# Mutations in a nanobody designed against an Arabidopsis RNA cyclase-like protein

The target was the probable RNA 3'-terminal phosphate cyclase-like protein of Arabidopsis thaliana: MVMMKKMKGSQSFRQRLLLSTLSSTPISIDEIRADETIPGLRPHEVNLLRLLEIVTDDAVVDINETGTRLKYKPGTIVGGKNLVHSCSLSRSIGYYLEPLLLLGLFGKKPLSIRLKGITNDPRDASVDTFRSTTLNIIKRFGVPAEDLELKIEARGVAPNGGGEVLLTVPNIKTLSAVHWVEEGMVKKIRGTTFSTRVTSDFEHSMRFAARGIFNNLLPDVHIFQDHRAGAQAGKSPGYGISLAAETTTGCFISADTTVSCERPDETGELDVEKKERSPAEDTGVEVASWLLQEIEKGGVVDSTHQGLLFLLCALSEQDVSKVRVGTLSPYAVETLRNIKEFLGVKFAIKPDPLTGTVILKCTGSGLINLSRKLS

The starting binder was a 118-residue nanobody (VHH): EVQLVESGGGLVQPGRSLTLSCAASGFTFSSYAYGWYRQAPGKQRELVAAISRGSTLYADSVQGRFTISRDNAKNSIYLQMNSLRPEDTALYYCARGRKYFVTYFDYWGQGTQVTVSS

Predicted complex (target, then binder):
């Protein structure tokens, strides 16, 4: 008889599958949106299960007719090269990158996978944020830098996507514990704007607006343009901006957003004067302001990366990790619960009220990649 | 009302030490970064040291001789100046800036004079 961990509801679906697979813990999830007008798993959740079948061997996925019940028996993480996955357009590629980055580390072989879909969407971290910030967080835990890479082959935005990235992840034996409590001071800001199937003038507007805010704070600010045309522009018009601050101690704090452009016939609206103000200018201000707010919260990561940070600490060697973060996000709190549920790792939490930051400590679970091929 | 009040300046002989203090009031102390600047006669104001939560920065000319510190309970910033030299003679300002940024500051105290002379 296979012992399955029994769970309910749609919450934490991505993390439950990730932790189930990493811990080799079969799970049964009932009542997935059972009371909603459209019940059951969403297209991006089913698509994540298909991705797990691509990167693992012998996974068993059993979904009932309405999608309200899932039985999942995790397979062995294999990885491999020349893999291709078409991500559902209901969420961006970023939805899949976070679990895939962690799974790839513990595969039998290094992972090289091409992901097709939406590269930039406000509901998920953008591929730019993954490249500028997320990968750097992972590298801090002893992951070889040269083999952990994300290449943006084409950009795509909602609704029709058409973007493509190539992700490479080294397979490792273990993750190192970290002592990471000093934020340092912001020494530089880097960013990337993009535009697809719209004028590149939107990028100029976003850059100008963001620089206007940062020029009063530090001199080392560079925001690069990434205008895409032809096959690399995807299938829908859009633009966006991703910003990252690097500190003197090697911390990265980021913010990004994406705007899908309105249909041209909507601009025929009577108030052309209202449309003379560039929404791109407002977007640049918004993301720059968001970045500054994330920096002011303190901690070694931004609020959207707190969950990943805690996962890495909990998966690391059986030694103490100690990290400083700003105010815990609801997602981060849920992450701590899921970590305890699957890995048995409990974090000691010590608020620092004088600074508004929080120190978290844990002893890692000591996950060892027993599948790793010796060559 | 935002206030930064420096104290501890004075006349000292070369090779001696001084401690400057800056009392902050009228705002949440932990929400900001702080710095000490100095301005010698006929020169531009220059950064001497800066501090944000747990991190410090020093001008090359004072590295190893000066130490910036903060006391969150007393809402105060300090500059310990050792091995003073005549070129350290200047009006020293306490300044406040955005937390985690130490390049540009937006509020300044009135300054305290330090004179190093034999």
């Amino acid at each position: 008889m296979v012992m399955m961990k029994k769970m309910k509801g749609s919450q934490s679906f991505r993390q439950r599958l990730l932790l189930s697979t990493l811990s080799s813990t079969p799970i049964s999830i009932d009542e997935i949106r059972a009371d909603e007008t459209i019940p059951g798993l969403r297209p991006h959740e089913v698509n994540l299960l298909r991705l797990l079948e691509i990167v693992t061997d012998d996974a068993v996925v059993d979904i009932n007719e309405t999608g309200t019940r899932l039985k999942y028996k995790p397979g062995t993480i294999v990885g491999g090269k020349n893999l291709v996955h078409s991500c559902s357009l209901s969420r961006s590629i970023g939805y899949y990158l976070e679990p895939l980055l962690l799974l790839g580390l513990f595969g039998k072989k290094p992972l090289s996978i091409r992901l097709k879909g939406i590269t930039n969407d406000p509901r998920d971290a953008s591929v730019d944020t993954f490249r500028s910030t997320t990968l750097n967080i992972i590298k801090r835990f002893g992951v070889p830098a040269e083999d952990l890479e994300l290449k943006i082959e084409a950009r795509g935005v909602a609704p029709n996507g058409g973007g493509e990235v190539l992700l490479t992840v080294p397979n490792i034996k273990t993750l190192s514990a970290v002592h990471w409590v000093e934020e340092g001071m912001v020494k530089k800001i880097r960013g990337t704007t993009f535009s697809t199937r719209v004028t590149s003038d939107f990028e100029h507007s976003m850059r100008f607006a963001a620089r206007g805010i940062f020029n009063n704070l530090l001199p080392d600010v560079h925001i690069f343009q990434d205008h895409r045309a032809g096959a690399q522009a995807g299938k829908s018009p859009g633009y966006g901006i991703s910003l990252a601050a690097e500190t003197t101690t090697g911390c990265f704090i980021s913010a990004d957003t994406t705007v899908s452009c309105e249909r041209p016939d909507e601009t025929g609206e009577l108030d052309v004067e209202k449309k003379e103000r560039s929404p791109a200018e407002d977007t640049g201000v918004e993301v720059a302001s968001w970045l500054l707010q994330e920096i002011e919260k303190g901690g070694v990561v931004d609020s959207t990366h707190q969950g990943l940070l805690f996962l890495l600490c909990a998966l690391s060697e059986q030694d103490v990790s100690k990290v400083r973060v700003g105010t815990l996000s609801p997602y981060a709190v849920e992450t701590l619960r899921n970590i305890k549920e699957f890995l048995g790792v409990k974090f000691a939490i010590k608020p620092d009220p004088l600074t508004g930051t929080v120190i978290l400590k844990c002893t890692g679970s000591g996950l060892i990649n027993l599948s790793r091929k010796l060559s | 009302e935002v206030q930064l009040v420096e104290s501890g300046g004075g006349l000292v002989q070369p090779g001696r030490s001084l401690t400057l203090s800056c009392a902050a009031s009228g705002f949440t102390f932990s929400s900001y970064a702080y710095g000490w600047y100095r301005q010698a006669p006929g020169k531009q104001r220059e950064l001497v040291a800066a501090i944000s939560r747990g991190s410090t920065l020093y001008a090359d000319s004072v590295q190893g001789r000066f130490t910036i510190s903060r006391d969150n309970a007393k809402n105060s910033i300090y500059l310990q100046m050792n091995s003073l030299r005549p070129e350290d003679t200047a009006l020293y300002y306490c300044a406040r800036g955005r937390k985690y940024f130490v390049t540009y500051f937006d509020y300044w105290g009135q300054g305290t004079q330090v004179t190093v002379s034999s």

The site combined a target loop, running from acidic Glu182 and Glu183 to hydrophobic Met185 and Val186, with a nonpolar patch of target Leu217, Leu218, Pro219, Leu292 and Ile295. The binder's CDR2 lay against the loop, and CDR3 spanned both features.

All structures and effects here were predicted, and none was measured. Numbering is sequential along each chain, and residues belong to the binder unless assigned to the target.

## CDR2 and neighbouring positions

The first mutant was Arg53Gly/Leu57Tyr/Gln63Lys. Arg53 formed salt bridges with target Glu182 and Glu183, hydrogen-bonded to the target Val181 backbone, and lay against target Arg324 and Thr355. Leu57 grazed target Met185, and framework Gln63 made no stable contact. With these mutations in place, predicted binding fell. Gly53 only brushed target Thr355, and neither other replacement added contact, so the lost salt bridges may have gone uncompensated.

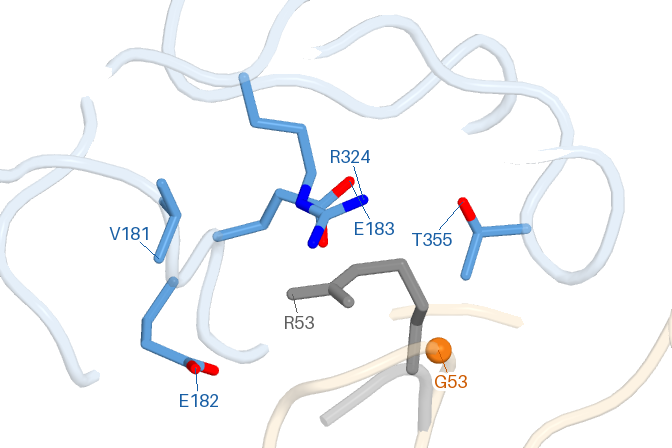
Arg53Gly near target Glu182, Glu183 and Arg324, with the old side chain gray, the new residue orange and target residues blue. The close-ups each come from a single predicted structure, whose polar contacts are dashed; the description keeps to bonds found in a majority of the models.

Ser30Trp/Gly54Arg/Thr56Asn/Thr103Leu altered all three CDRs. Ser30 hydrogen-bonded to the target Leu354 backbone, Gly54 and Thr56 grazed target Glu182 and Met185 respectively, and Thr103 rested on target Leu218 and Pro219. Engineered into the running best, the mutations greatly loosened predicted binding. No reliable pose emerged, leaving no contacts from which to assign a cause.

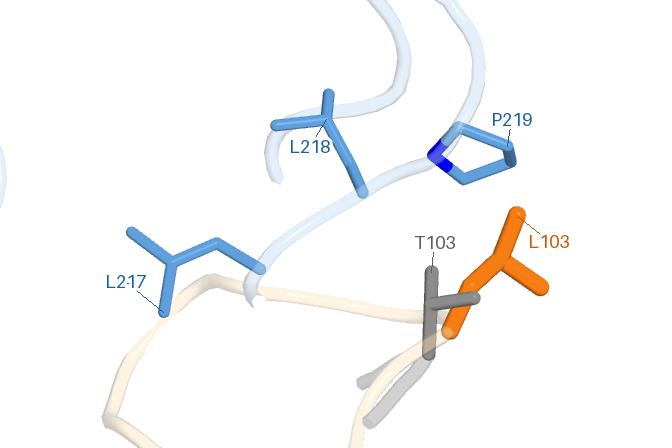
Thr103Leu beside target Leu217, Leu218 and Pro219.

Ala33Ser/Arg53Gly/Leu57Ile/Gln63Lys again replaced the salt-bridging Arg53 and the loosely placed Leu57, while Ala33 and Gln63 lay off the target. This combination improved predicted binding and became the running best. Ile57 packed against target Met185, the other new residues made no stable contact, and Ser30 lost its hydrogen bond. Only Ser33 and Ile57 distinguished it from the first mutant. Closer packing, perhaps with relief of the repulsion between Arg53 and target Arg324, may have outweighed the lost salt bridges.

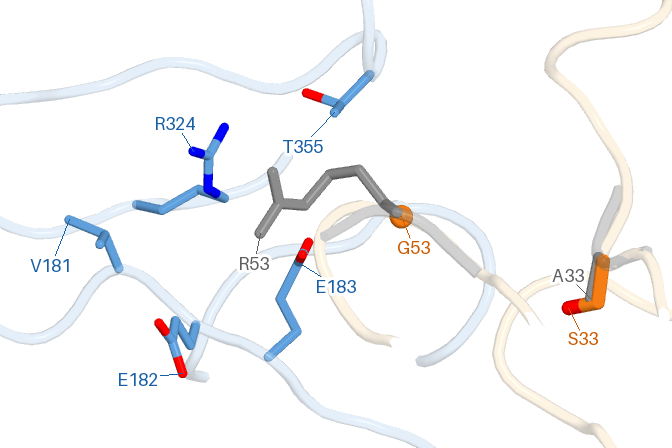
Arg53Gly and Ala33Ser, with target Glu182, Glu183 and Arg324.

## Around target Met185

Ser33Ala/Ser52Ala removed two hydroxyls; of the two serines, only Ser52 touched the target, at Met185. With the pair in place, computed binding fell sharply. Ala52 kept that contact and Ala33 made none, so the contacts did not explain the loss. One or both hydroxyls may have supported the loop conformations.

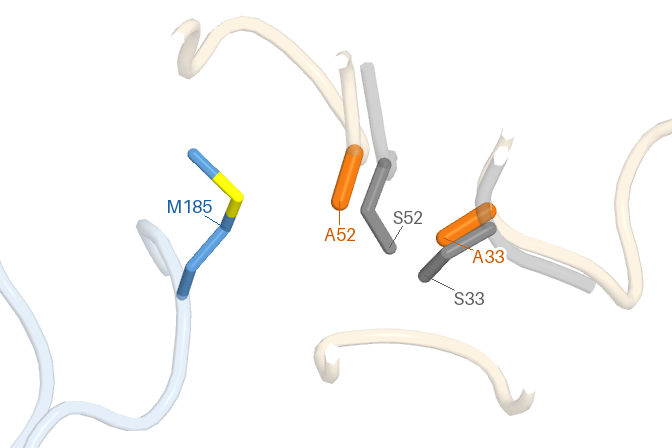
Ser52Ala and Ser33Ala, with target Met185.

Val102Leu enlarged a CDR3 residue that also sat against target Met185. Engineered into the running best, it greatly loosened modelled binding. Leu102 still reached the methionine, but Ser55 left target Gly184 and Met185, Gly54 and Ser55 formed hydrogen bonds to target Glu183, and Arg98 left target Leu217. The longer side chain probably disturbed a close fit.

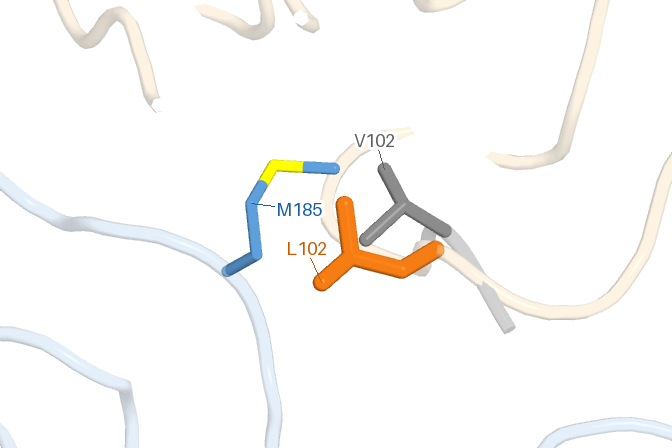
Val102Leu beside target Met185.

## The hydrophobic patch and the CDR2 flank

In Tyr104Phe/Tyr107Val, the first tyrosine lay along target residues Asn215 to Pro219, and the second had no stable contact. The pair worsened predicted binding. Phe104 kept all but target Asn215, while Thr103 traded packing on target Leu218 for a hydrogen bond to the target Leu217 backbone. The Tyr104 hydroxyl may have suited the patch's polar rim.

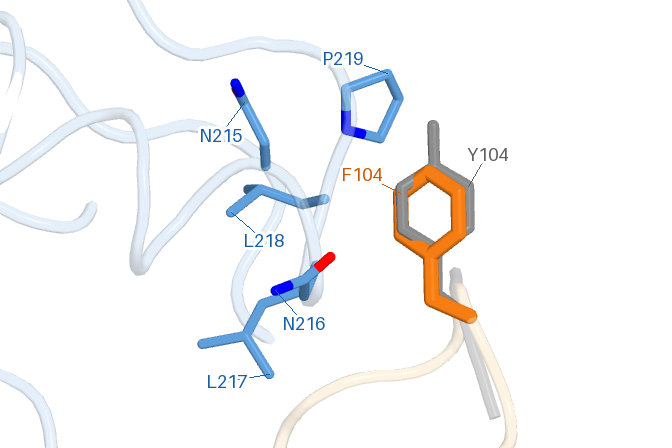
Tyr104Phe along target residues Asn215 to Pro219.

Ser33Ala/Gly97Asp/Thr103Arg changed two noncontacting residues and the threonine on target Leu218 and Pro219. With these in place, predicted binding dropped steeply. Arg103 retained only target Pro219, and Ser55 lost target Met185. A poorly fitting arginine or an aspartate straining the base of CDR3 could each have contributed.

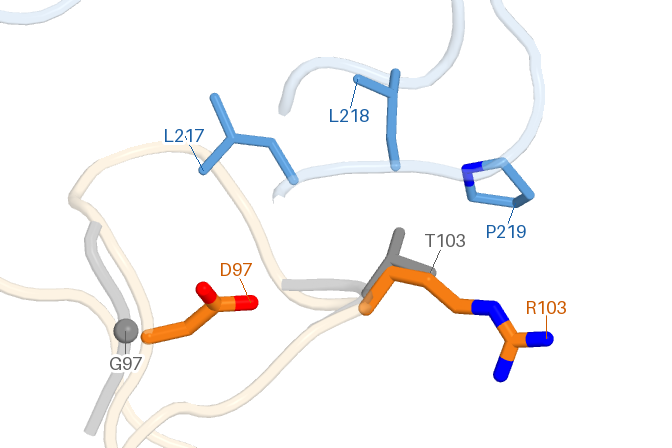
Thr103Arg and Gly97Asp, with target Leu217, Leu218 and Pro219.

Ile57Met replaced a branched side chain on target Met185 with a flexible one. Introduced into the running best, it preserved predicted binding and was not retained. Met57 kept the contact, and Tyr104 gained a backbone hydrogen bond with target Leu217. Either hydrophobic residue apparently served.

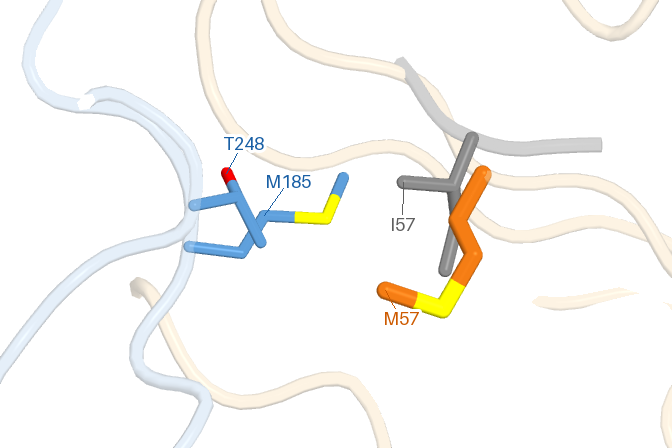
Ile57Met near target Met185 and Thr248.

Tyr34Met/Ile57Met/Thr103Asp combined that mutation with changes to noncontacting Tyr34 and to Thr103, on target Leu218 and Pro219. The set slightly improved predicted binding and became the running best. Contacts at all three positions were unchanged. Because Ile57Met alone had been neutral, the gain probably involved Met34 or Asp103, whose effects could not be separated.

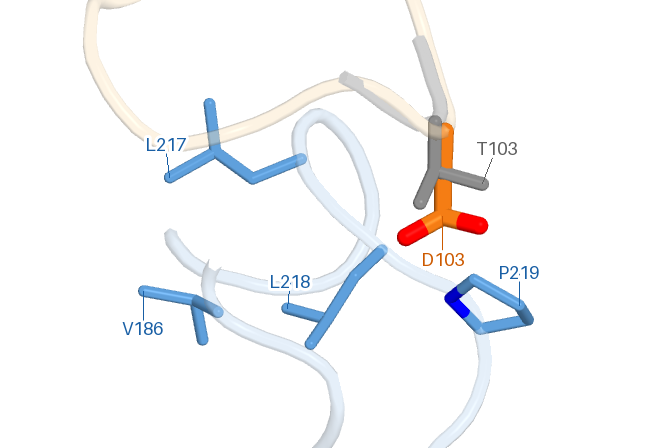
Thr103Asp near target Val186, Leu217, Leu218 and Pro219.

## CDR positions outside the contact surface

Tyr107Val was then tested alone, at a position with no stable target contact. With it in place, computed binding stayed level, and the running best stood. Val107 remained off the target, and Ser55 lost its packing on target Gly184. This pointed to Tyr104Phe as the likelier cause of the earlier pair's loss.

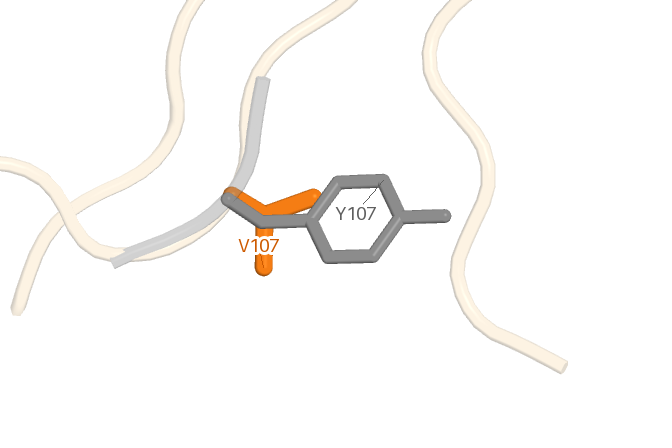
Tyr107Val in CDR3.

Ser33Ala/Tyr107Val changed two residues clear of the target. Engineered into the running best, the pair preserved predicted binding and was set aside. Met57 reached target Thr248, Asn72 hydrogen-bonded to the target Leu354 backbone, and Ser55 left target Met185. Tolerance of Ala33 here suggested that its partner mutations had driven the earlier large losses.

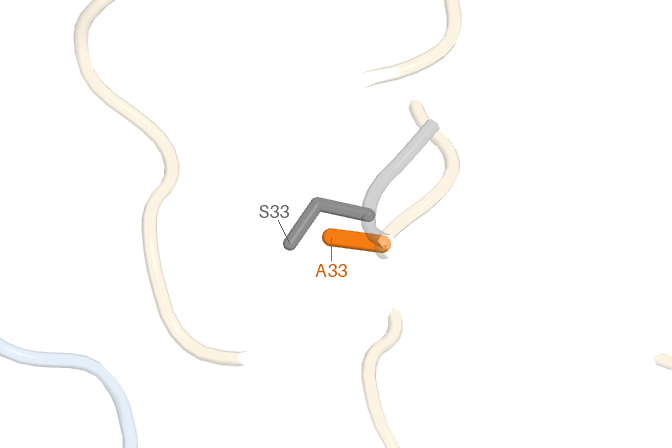
Ser33Ala in CDR1.

Phe105Met replaced a CDR3 aromatic residue that had no lasting target contact. It improved predicted binding and was carried forward. Met105 likewise stayed off the target, while Ala50 gained and Ser55 lost contact with target Met185. The benefit was presumably indirect, perhaps through the seating of CDR3.

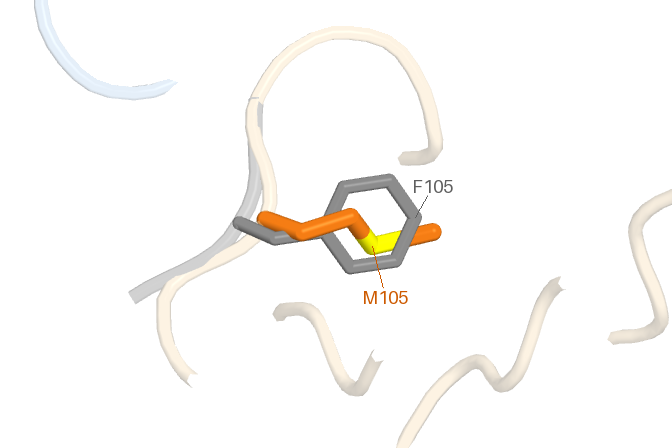
Phe105Met in CDR3.

Ser33Ala/Tyr107Val was repeated in this background, where both residues still lacked target contacts. With the pair in place, modelled binding again stayed level, and it was not kept. Neither new residue engaged the target. Ala50 lost target Met185, suggesting that this contact mattered little.

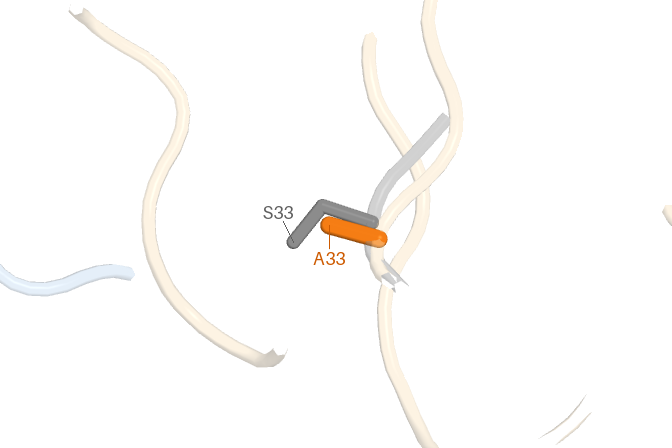
Ser33Ala in CDR1.

## Position 57 and CDR1

Met34Leu/Met57Ile/Tyr107Val altered one contacting residue, Met57, which rested on target Met185. Built into the running best, the mutations preserved predicted binding and were not adopted. Ile57 held the contact, and Gly54 and Ser55 gained hydrogen bonds to target Glu183. These may have offset the loss of Arg98's salt bridge to target Glu296 and Ala50's contact with target Met185.

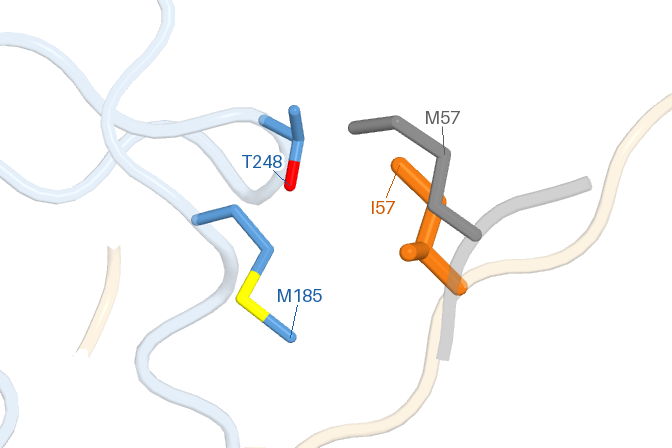
Met57Ile near target Met185 and Thr248.

Ser33Ala/Met57Ile/Tyr107Val joined the same exchange on target Met185 to two mutations outside the interface. It slightly worsened predicted binding. Ile57 still met the methionine and Ala50 did not, but both had also been true of the preceding mutant, so the small loss went unexplained.

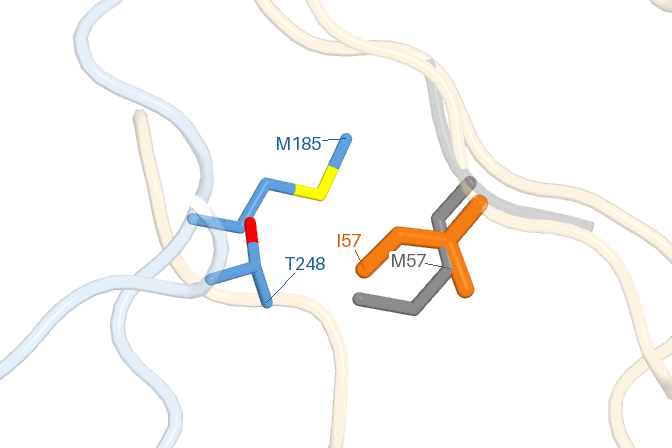
Met57Ile beside target Met185 and Thr248.

Met57Ile/Tyr107Val left Ser33 intact, again changing only one side chain on target Met185. With the pair in place, predicted binding stayed level, and the running best was unchanged. Ile57 kept that contact, Ala50 and Val102 lost theirs, and Ser55 hydrogen-bonded to the target Glu183 backbone. Comparison with the preceding mutant hinted at a small, context-dependent benefit from Ser33.

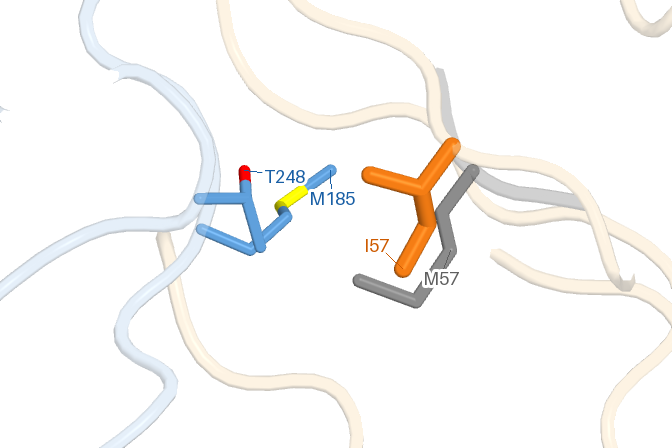
Met57Ile with target Met185 and Thr248.

Met34Leu alone changed a CDR1 residue without stable target contact. Engineered into the running best, it slightly tightened predicted binding and was retained. Leu34 stayed off the target, but Ser55 hydrogen-bonded to the target Glu183 backbone, Met57 reached target Thr248, and Ala50 left target Met185. Altered internal packing may have shifted CDR2.

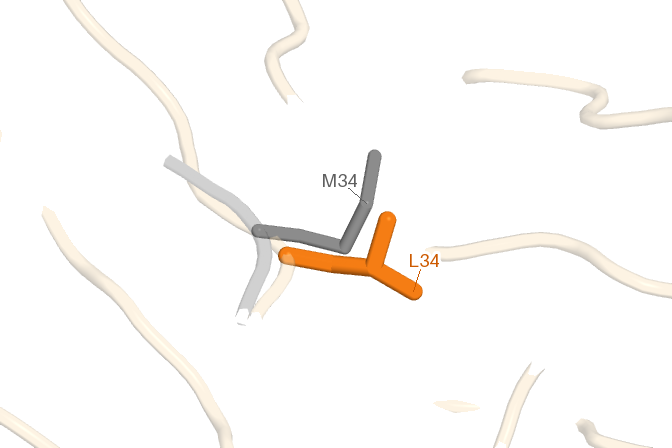
Met34Leu in CDR1.

## The interface as a whole

The best design carried Ala33Ser/Tyr34Leu/Arg53Gly/Leu57Met/Gln63Lys/Thr103Asp/Phe105Met. It had a confidently modelled interface and was predicted to bind far better than the starting nanobody.

Its sequence was: EVQLVESGGGLVQPGRSLTLSCAASGFTFSSYSLGWYRQAPGKQRELVAAISGGSTMYADSVKGRFTISRDNAKNSIYLQMNSLRPEDTALYYCARGRKYFVDYMDYWGQGTQVTVSS

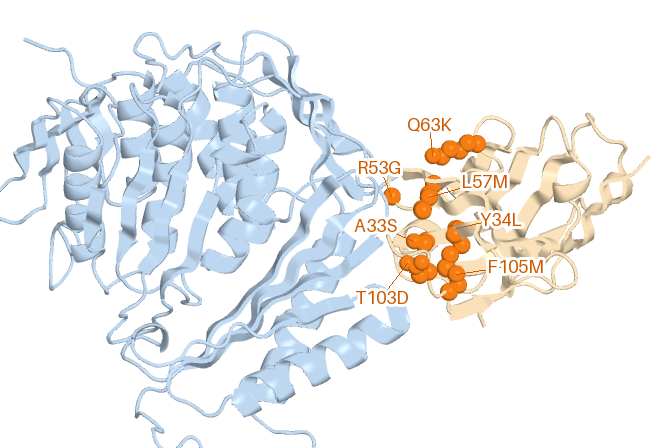
The final complex, with the target pale blue, the binder pale orange and side chains differing from the start as orange spheres.

The predictions favored a largely aromatic CDR3 over the target's hydrophobic patch. Phe101 covered target Val186, Leu217, Leu292 and Ile295, Tyr100 hydrogen-bonded to target Glu183 and the Val186 backbone, and Arg98 paired with target Glu296. These three were never mutated, so their importance was inferred from contacts. Tyrosine appeared preferable to phenylalanine at 104.

Around target Met185, the predictions favored compact valine at 102, methionine or isoleucine at 57, and probably serine at 52. Small CDR2 residues supplied hydrogen bonds to the acidic target loop, and Arg53's salt bridges were dispensable in a suitable background. Away from the contact surface, Met105 helped, as did Leu34 to a lesser degree.

The clearest change to avoid was leucine at 102. Alanine at 52, aspartate at 97, and leucine or arginine in place of a short polar residue at 103 also accompanied large predicted losses, although each was tested only alongside other mutations.